Fitting a minibinder to a loop-rich site on a Mycoplasmopsis felis peptidase

The chemical problem at this site is that exposed aromatic and aliphatic side chains, many of them on loops, sit among charged and polar ones. A binder has to cover the greasy parts while leaving the polar groups with either water or a partner. The target is an S8 family serine peptidase from Mycoplasmopsis felis, possibly just one domain of it, and the binder is a helical protein of 68 residues. All structures and outcomes here are computed predictions, untested by experiment.

Target sequence: MGVSKIEIMISSNFENKIEKLKNYLFNLYKEQIPIFYGEKTKILSIAKLEKINNDDLLNKIIAFLKNEKIAINEIYDFKSKKTYDNLVLDINKEIFKNQIHQNTSNWTNYFDQNFSFINNNFQFESIGLSKDILLNHWRKYNNEEVFVGILESGGVINTSYEAFKWGINNKKEINYRNHWLFQESFSDHADKVAEIIIGDKFGINKTANLISVQLLLWNGLSGEMEYLLNKTSIINHSWGLKKEHIYKNYNWISEYFDFFIKNNPELINIVASGNYYDDS

Starting binder: MSEIEKRVKEVKEKYGYEDIPDMVIRHMLKVYEAEEPDESEEDFLKRGAKYARENPKEVIEYIQQRPL

In silico complex, binder last:
């Protein structure tokens, strides 16, 4: 069974065509096919159904788009769970399994080893901030409208974590979004990443708002990025590829990020270079 | 009738989830297969059905934004 879908990159204004597409496909197949177009990502996502021929479905969607004079940037056909799992799910599944199988003390050791390798200076430099700039901005602006997003595979922040108390008590929005079926998927790693951003003692901007989002394998990158891009232009990514996957399968992930940046020029992506990457 | 739609019908009848939309049951079954949580399918569906009954708009909106 597994996750199987088509994703189409469309920079044109497609939002007003989505209902017409849904009706067109319903008239052809007599099925309500799950379809979503992300206004921020510019990605049209279409679920595959077992009783609909996948090549026929793709051809009908292309024909619709051509008839509506909508230019297609790229098409991604995720044909099987194995193909999608081997690239994205294997990486997230391995990280997720390692974090779940460890108790809190073992998790702390894993986090300290891997996070210290990510390089604390890199994180500040990646967002273009020095200590002096940060202190000056905190004193002068205290911007309550700043939102920072965290996307990672291990889970979400626990809003009861000690380091978030000042923000919570001062009515900052410190929230998470995970799948509703996994309500208690909290991650010490997510907490530590958030602490460096908004923590009471070590945060670079404790007055900022923060949203922690869980990357689930079967949701894919587009859905979670659509949610985050509607809240913020500053997104920290705490997930990565295994060494053996980087050179073989990096293309579509890089193409997705290029497309996100192309359509959201204010976007600041902070990407961990980490323990899944062979140091050359 | 596809295999997944047959399973959705069986689950709704077996556990009394006729009040829950097919799209929600289908989503839960797909998530269970994808994530392989360390619990029985029955227990997973039970807690998911409870949440969906208590939060129907949230659940439907979530599923609609993430085609499976």
């Amino acid at each position: 069974m597994g996750v199987s879908k088509i994703e189409i990159m469309i920079s044109s204004n497609f939002e007003n065509k989505i209902e017409k597409l849904k009706n067109y496909l319903f008239n052809l197949y007599k099925e309500q096919i799950p379809i979503f177009y992300g206004e921020k990502t510019k990605i049209l996502s279409i679920a595959k159904l077992e009783k609909i021929n996948n090549d026929d479905l793709l051809n009908k969607i292309i024909a619709f788009l051509k008839n509506e004079k909508i230019a297609i940037n790229e098409i991604y056909d995720f044909k099987s769970k194995k193909t999608y799992d081997n690239l994205v799910l294997d990486i997230n599944k391995e990280i997720f399994k390692n974090q779940i199988h460890q108790n809190t003390s073992n998790w702390t050791n894993y986090f300290d080893q891997n996070f210290s390798f990510i390089n604390n200076n890199f994180q500040f430099e990646s967002i273009g901030l020095s200590k002096d700039i940060l202190l000056n901005h905190w004193r002068k602006y205290n911007n309550e409208e700043v939102f920072v997003g965290i996307l990672e595979s291990g889970g979400v922040i626990n809003t009861s974590y000690e380091a978030f108390k000042w923000g919570i008590n001062n009515k900052k929005e410190i929230n998470y979004r995970n799948h509703w079926l996994f309500q208690e998927s909290f991650s010490d790693h997510a907490d530590k990443v958030a602490e460096i951003i908004i923590g009471d003692k070590f945060g670079i901007n404790k007055t900022a708002n923060l949203i922690s989002v869980q990357l689930l394998l079967w949701n894919g990158l587009s859905g979670e990025m659509e949610y985050l891009l509607n809240k913020t232009s500053i997104i920290n990514h705490s997930w990565g590829l295994k060494k053996e996957h980087i050179y073989k399968n990096y293309n579509w992930i890089s193409e997705y990020f290029d497309f996100f940046i192309k359509n959201n020029p204010e976007l600041i992506n902070i990407v961990a270079s980490g323990n899944y990457y062979d140091d050359s | 009738m596809s295999e997944i739609e047959k399973r959705v019908k069986e689950v709704k009848e077996k556990y009394g989830y006729e009040d829950i939309p097919d799209m929600v049951i289908r989503h839960m079954l797909k998530v269970y297969e994808a994530e392989e949580p360390d619990e029985s399918e029955e227990d997973f569906l039970k807690r998911g059905a409870k949440y969906a009954r208590e939060n129907p708009k949230e659940v439907i909106e979530y599923i609609q934004q993430r085609p499976l």

At the start, the binder's second, third and fourth helices gather around the target's H179, W180, L181 and F182, with target W218 alongside. Its tail reaches the strands carrying target F36 and A47. Each design below is built on, and compared with, the best so far, which I call the working design.

The first change is E35A, in helix 2, where the glutamate lies against target F182 and W218 and hydrogen bonds to the latter. With E35A installed, the binder is predicted to be superior. The alanine touches target F182 and F96 and gives up W218. A small nonpolar group probably suits this aromatic pocket better than a carboxylate, which is costly to strip of water. This becomes the working design.

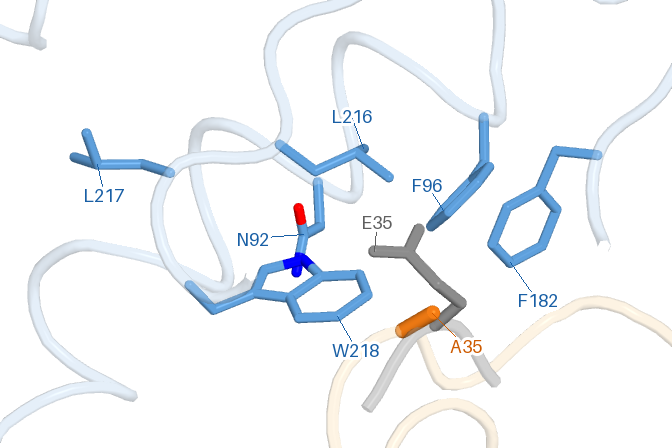
E35A near target F96, F182 and W218, with the old side chain gray, the new one orange and target residues blue. Here and below, any dashes link polar atoms that lie close in one sampled model; the text counts only contacts that most of the models share.

E3Y alters a helix 1 residue that makes a backbone hydrogen bond to target E50. The prediction is that it binds no differently. Tyrosine keeps that bond, which needs no particular side chain, and adds nothing. E3 stays.

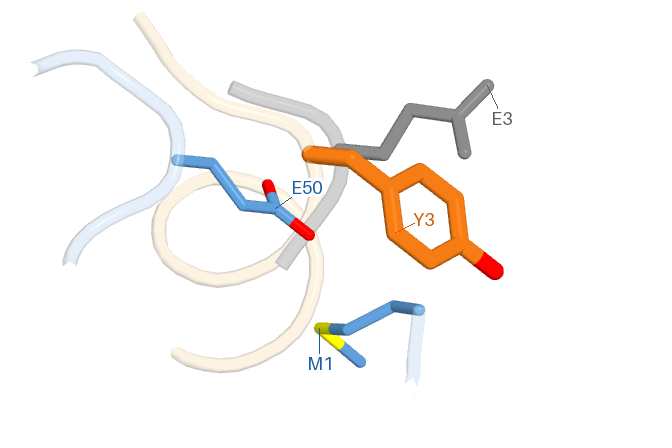
E3Y with target M1 and E50.

E36I replaces a loop glutamate that only grazes target K81 and K93. The variant behaves in the model as the working design's equal and is not kept. Isoleucine finds no lasting contact, so the glutamate seems to contribute little at this stage.

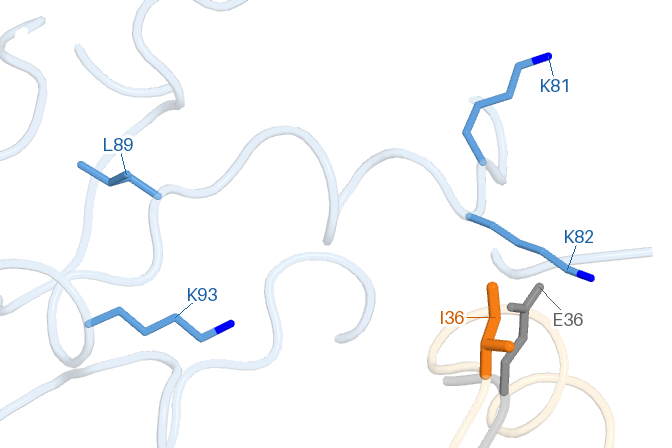
E36I with target K81, K82, L89 and K93.

P67E changes the tail proline, which nestles among target P34, I35, F36, S45 and A47. This seems to hurt predicted binding badly. The glutamate makes no stable contact, the binder shifts, binder Q65 leaves target F36, and binder I4 loses target M1 and E50. A compact, rigid ring likely anchors the tail on this mostly nonpolar patch in a way a flexible, charged chain cannot. Proline stays.

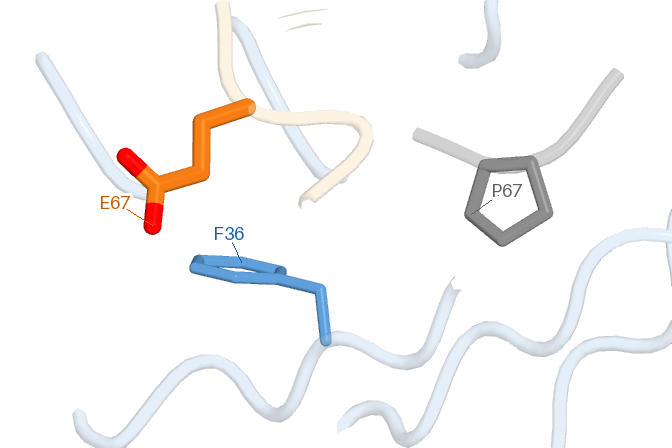
P67E near target F36, with the old binder laid onto the new pose.

E36R/V59L pairs a change at the loop glutamate near target K81 and K93 with one in helix 4, where valine touches target W180. The pair is classed as reducing predicted affinity and is dropped. Arginine finds no steady partner. Leucine still touches W180, now joined by binder I63, but binder H27 loses target H179. Either a positive charge near lysines or crowding around the tryptophan could be responsible.

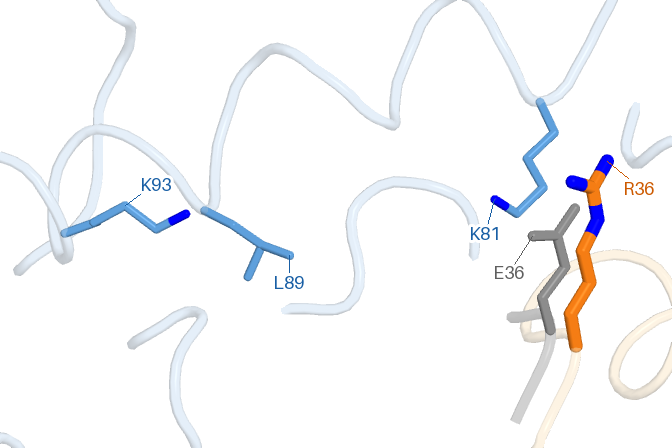
E36R with target K81, L89 and K93.

L68I changes the binder's terminal residue, which rests on target V3 and W218. With it installed, the binder is expected to be equivalent. Isoleucine keeps V3 and trades W218 for N219, while binder E33 picks up target G2 and binder P67 picks up target I46. The chain end apparently accommodates either shape, and leucine is retained.

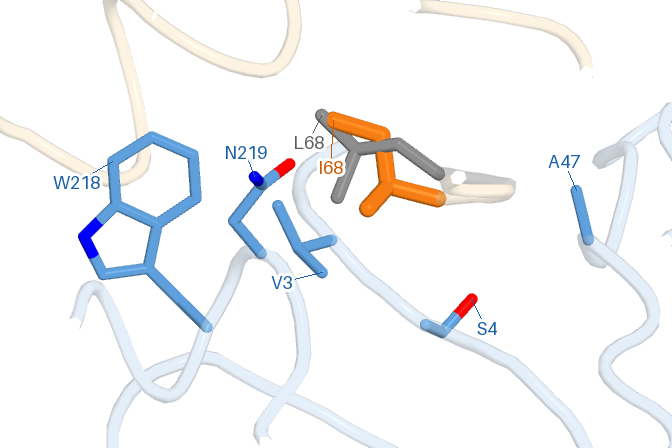
L68I with target V3, W218 and N219.

G48Y/Y51W makes two changes in helix 3. The glycine just brushes target W180 and L181, and the tyrosine lies against target W180 and Q183. Together they make the modelled binding far worse. No reliable bound arrangement emerges, so there are no new contacts to read. Too much bulk beside the target loop is plausible, though this design cannot separate the two changes. Neither is kept.

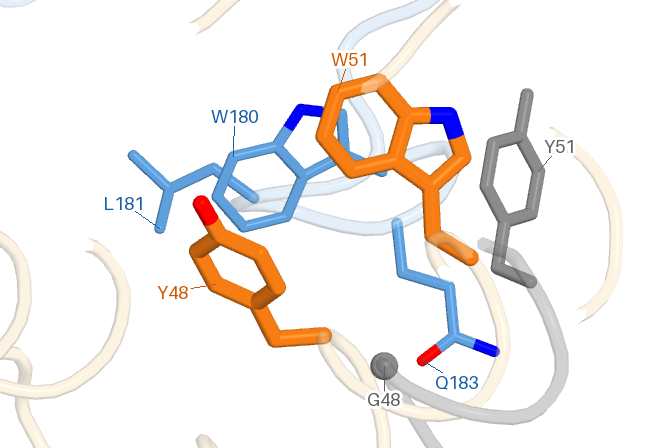
G48Y and Y51W with target W180, L181 and Q183.

R47K shortens a helix 3 side chain that hydrogen bonds to the backbone of target L181. The variant is computed to behave much like the working design. Lysine loses steady contact with the target, while binder P67 gains a backbone hydrogen bond to target K5. The arginine's bond looks dispensable, but with nothing to gain overall, R47 remains.

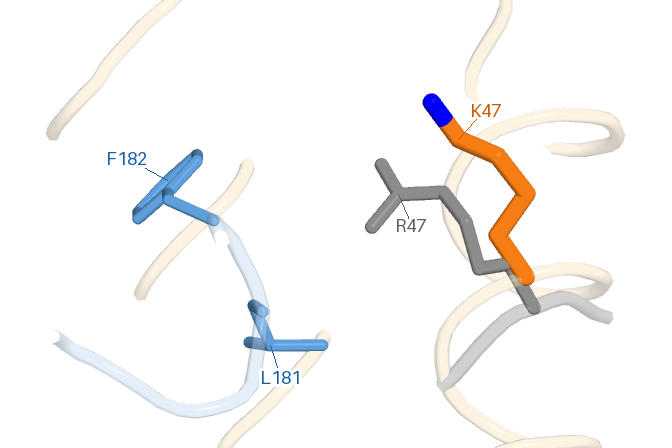
R47K with target L181 and F182.

Y51F removes the hydroxyl from the ring that meets target W180 and Q183. It seems not to matter for predicted binding. Phenylalanine keeps both neighbors, although binder L68 slips off target V3. The ring presumably supplies what this position offers. Tyrosine stays.

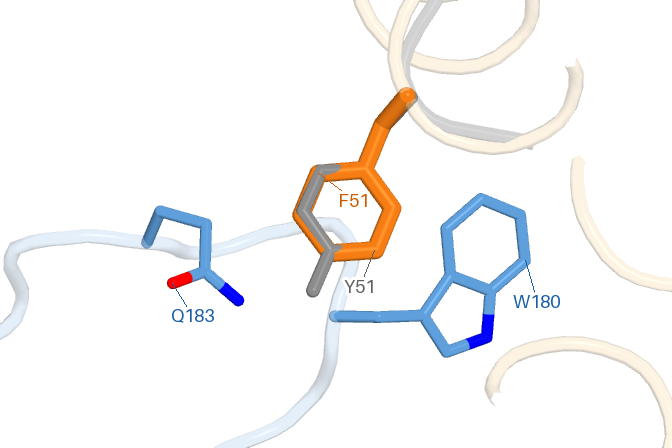
Y51F with target W180 and Q183.

G48W changes only the glycine that skims target W180 and L181. It is classed as strongly reducing predicted affinity and is discarded. The tryptophan does lie against both residues, and binder Y62 gains a hydrogen bond to target H179. However, binder H27 loses H179, and binder I4 loses its backbone bond to target E50. The likely reading is that glycine lets the helix approach closely, and a large ring disturbs the surrounding fit.

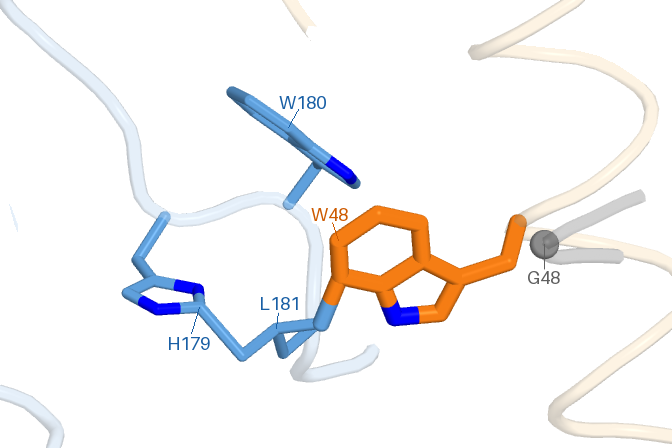
G48W with target H179, W180 and L181.

G48V/Y62N combines a smaller substitution at that glycine with a change in helix 4. There the tyrosine spans target R177, H179 and W180 and hydrogen bonds to target N219 and E224. With both installed, the binder is predicted to be far inferior, and it has no dependable placement on the target. Valine may crowd position 48, and asparagine cannot cover what the ring did, but their shares are unknown. Both are left behind.

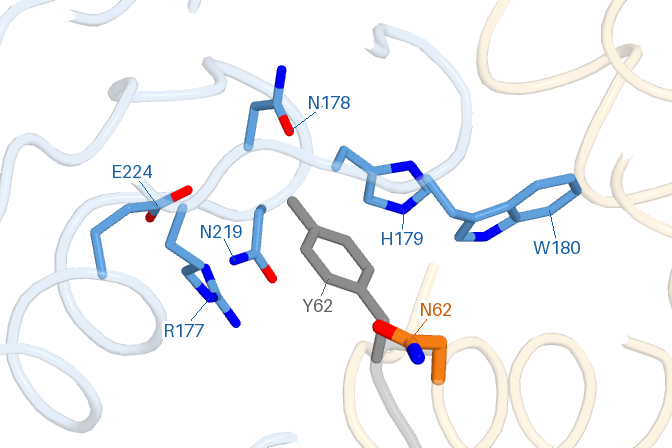
Y62N with target R177, H179, W180, N219 and E224.

E33M changes a helix 2 residue that leans on target M1. The model has it binding no differently. Methionine makes the same contact, which suggests that this spot gains little from a greasier partner. E33 stays.

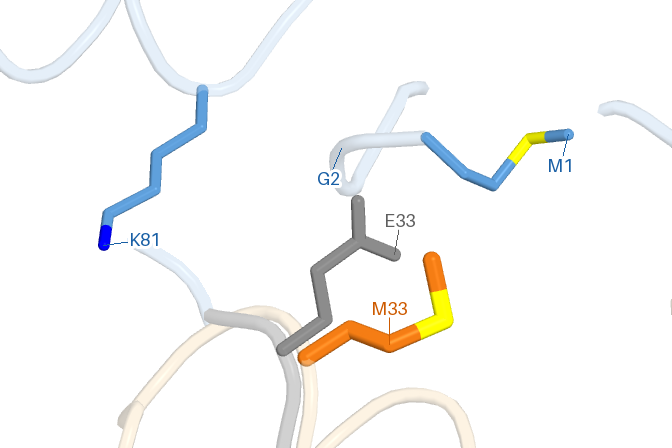
E33M with target M1, G2 and K81.

V31L adds one carbon to the helix 2 residue seated among target L181, F182 and W218. The variant behaves as a severely compromised binder in the prediction. Leucine leaves those neighbors for target H179. Binder H27 loses its packing with H179, binder A34 loses target W218, and binder Y62 loses its bond to target N219, though binder I63 reaches target W180. The pocket appears sized for valine, which is retained.

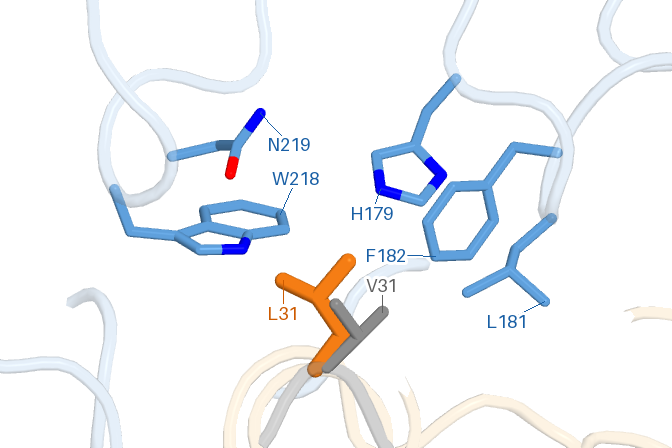
V31L with target H179, L181, F182, W218 and N219.

M28L, also in helix 2, replaces a methionine lying across target W180 and L181. It seems to hurt predicted binding greatly and is not kept. Leucine touches the same residues, and binder P67 even gains a backbone bond to target K5, so the contacts do not explain the loss. Perhaps an unbranched, flexible chain fits here better than a forked one.

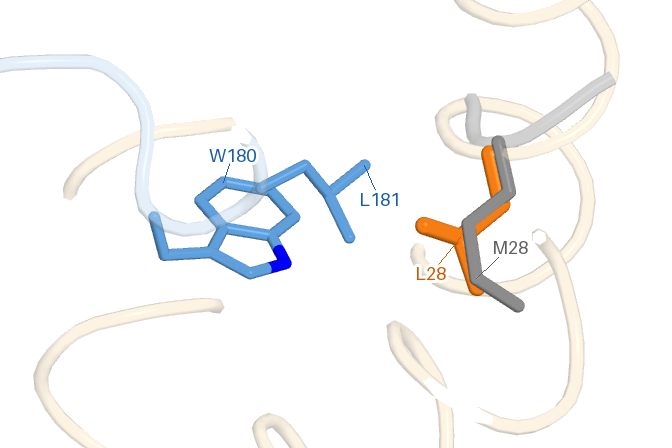
M28L with target W180 and L181.

E3M returns to the position whose backbone bond reaches target E50. It is classed as neutral for predicted affinity. The bond survives, as it does with tyrosine, while binder L68 loses target V3. Side-chain identity again seems unimportant here, and E3 is left alone.

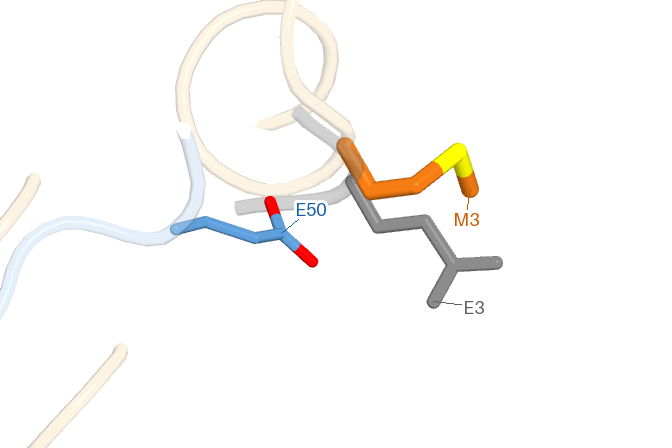
E3M with target E50.

R66N changes a tail arginine that touches target N219 and G223 and forms a salt bridge with target E224, while sitting close to the positive charge of target R177. With R66N installed, the binder is predicted to be superior. Asparagine only skims R177, N219 and G223. Binder A35 gains target W218, while binder I4 loses target M1 and binder H27 no longer rests against target H179. Relief from repulsion probably outweighs the lost salt bridge. The working design now carries E35A/R66N.

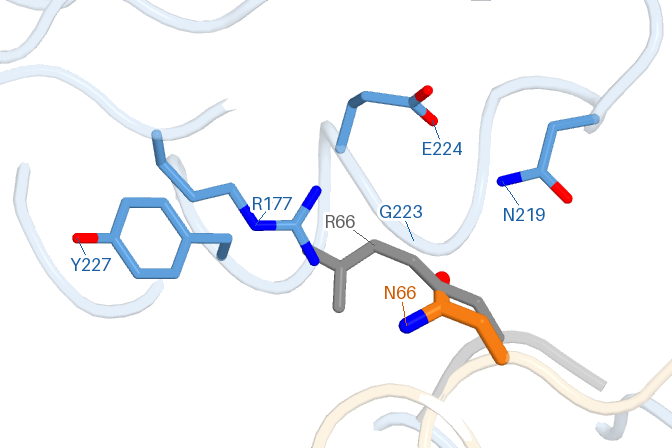
R66N with target R177, N219, G223 and E224.

I4M/H27E changes a helix 1 isoleucine that touches target E50 and makes a backbone bond to it, along with a helix 2 histidine that hydrogen bonds to target H179 and rests on W180. The pair is predicted to make the binder bind better. Methionine keeps the backbone bond and reaches target M1, and glutamate preserves both of the histidine's interactions. Binder E5 now meets target K51, binder E36 meets target K81, and binder N66 hydrogen bonds to target R177. Methionine's reach or a better partner for H179 could explain the gain, but neither is tested alone. Both are kept.

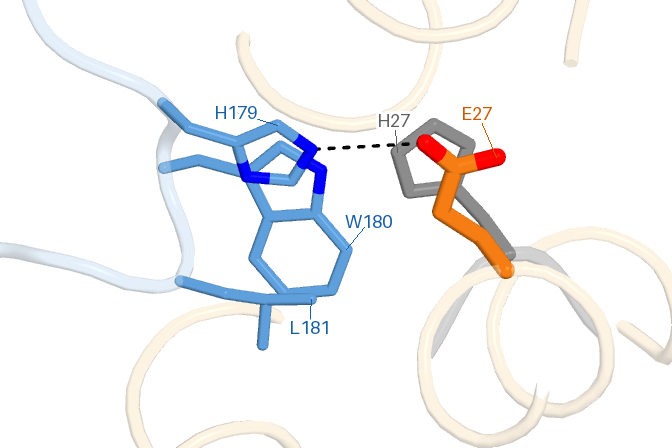
H27E with target H179, W180 and L181.

The best design overall is therefore I4M/H27E/E35A/R66N. It is predicted to bind far better than the start, with a confidently modelled interface.

Final binder: MSEMEKRVKEVKEKYGYEDIPDMVIREMLKVYEAAEPDESEEDFLKRGAKYARENPKEVIEYIQQNPL

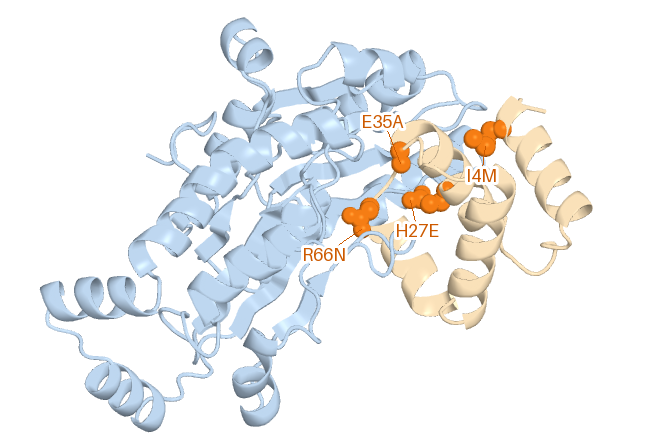
The whole final complex, with the target pale blue, the binder pale orange and side chains that differ from the start as orange spheres.

What the predictions favor against this target is a close, carefully sized nonpolar fit around its W180, L181, F182 and W218. On the binder, that means methionine at 28, valine at 31, alanine at 35 and glycine at 48, with an aromatic ring at 51. Binder F44, V59 and Y62 also line this surface, though none is changed on its own. Proline at binder position 67 holds the tail against the patch around target F36.

At the polar edge, the predictions favor neutral asparagine at binder position 66 beside target R177 and, as a pair, methionine at 4 and glutamate at 27. Binder positions 3, 33, 36, 47 and 68 each tolerate the single changes tried, without benefit. Avoid bulk at 48, leucine at 28 or 31, a carboxylate at 35 or 67, and a positive charge beside target R177, even one that comes with a salt bridge.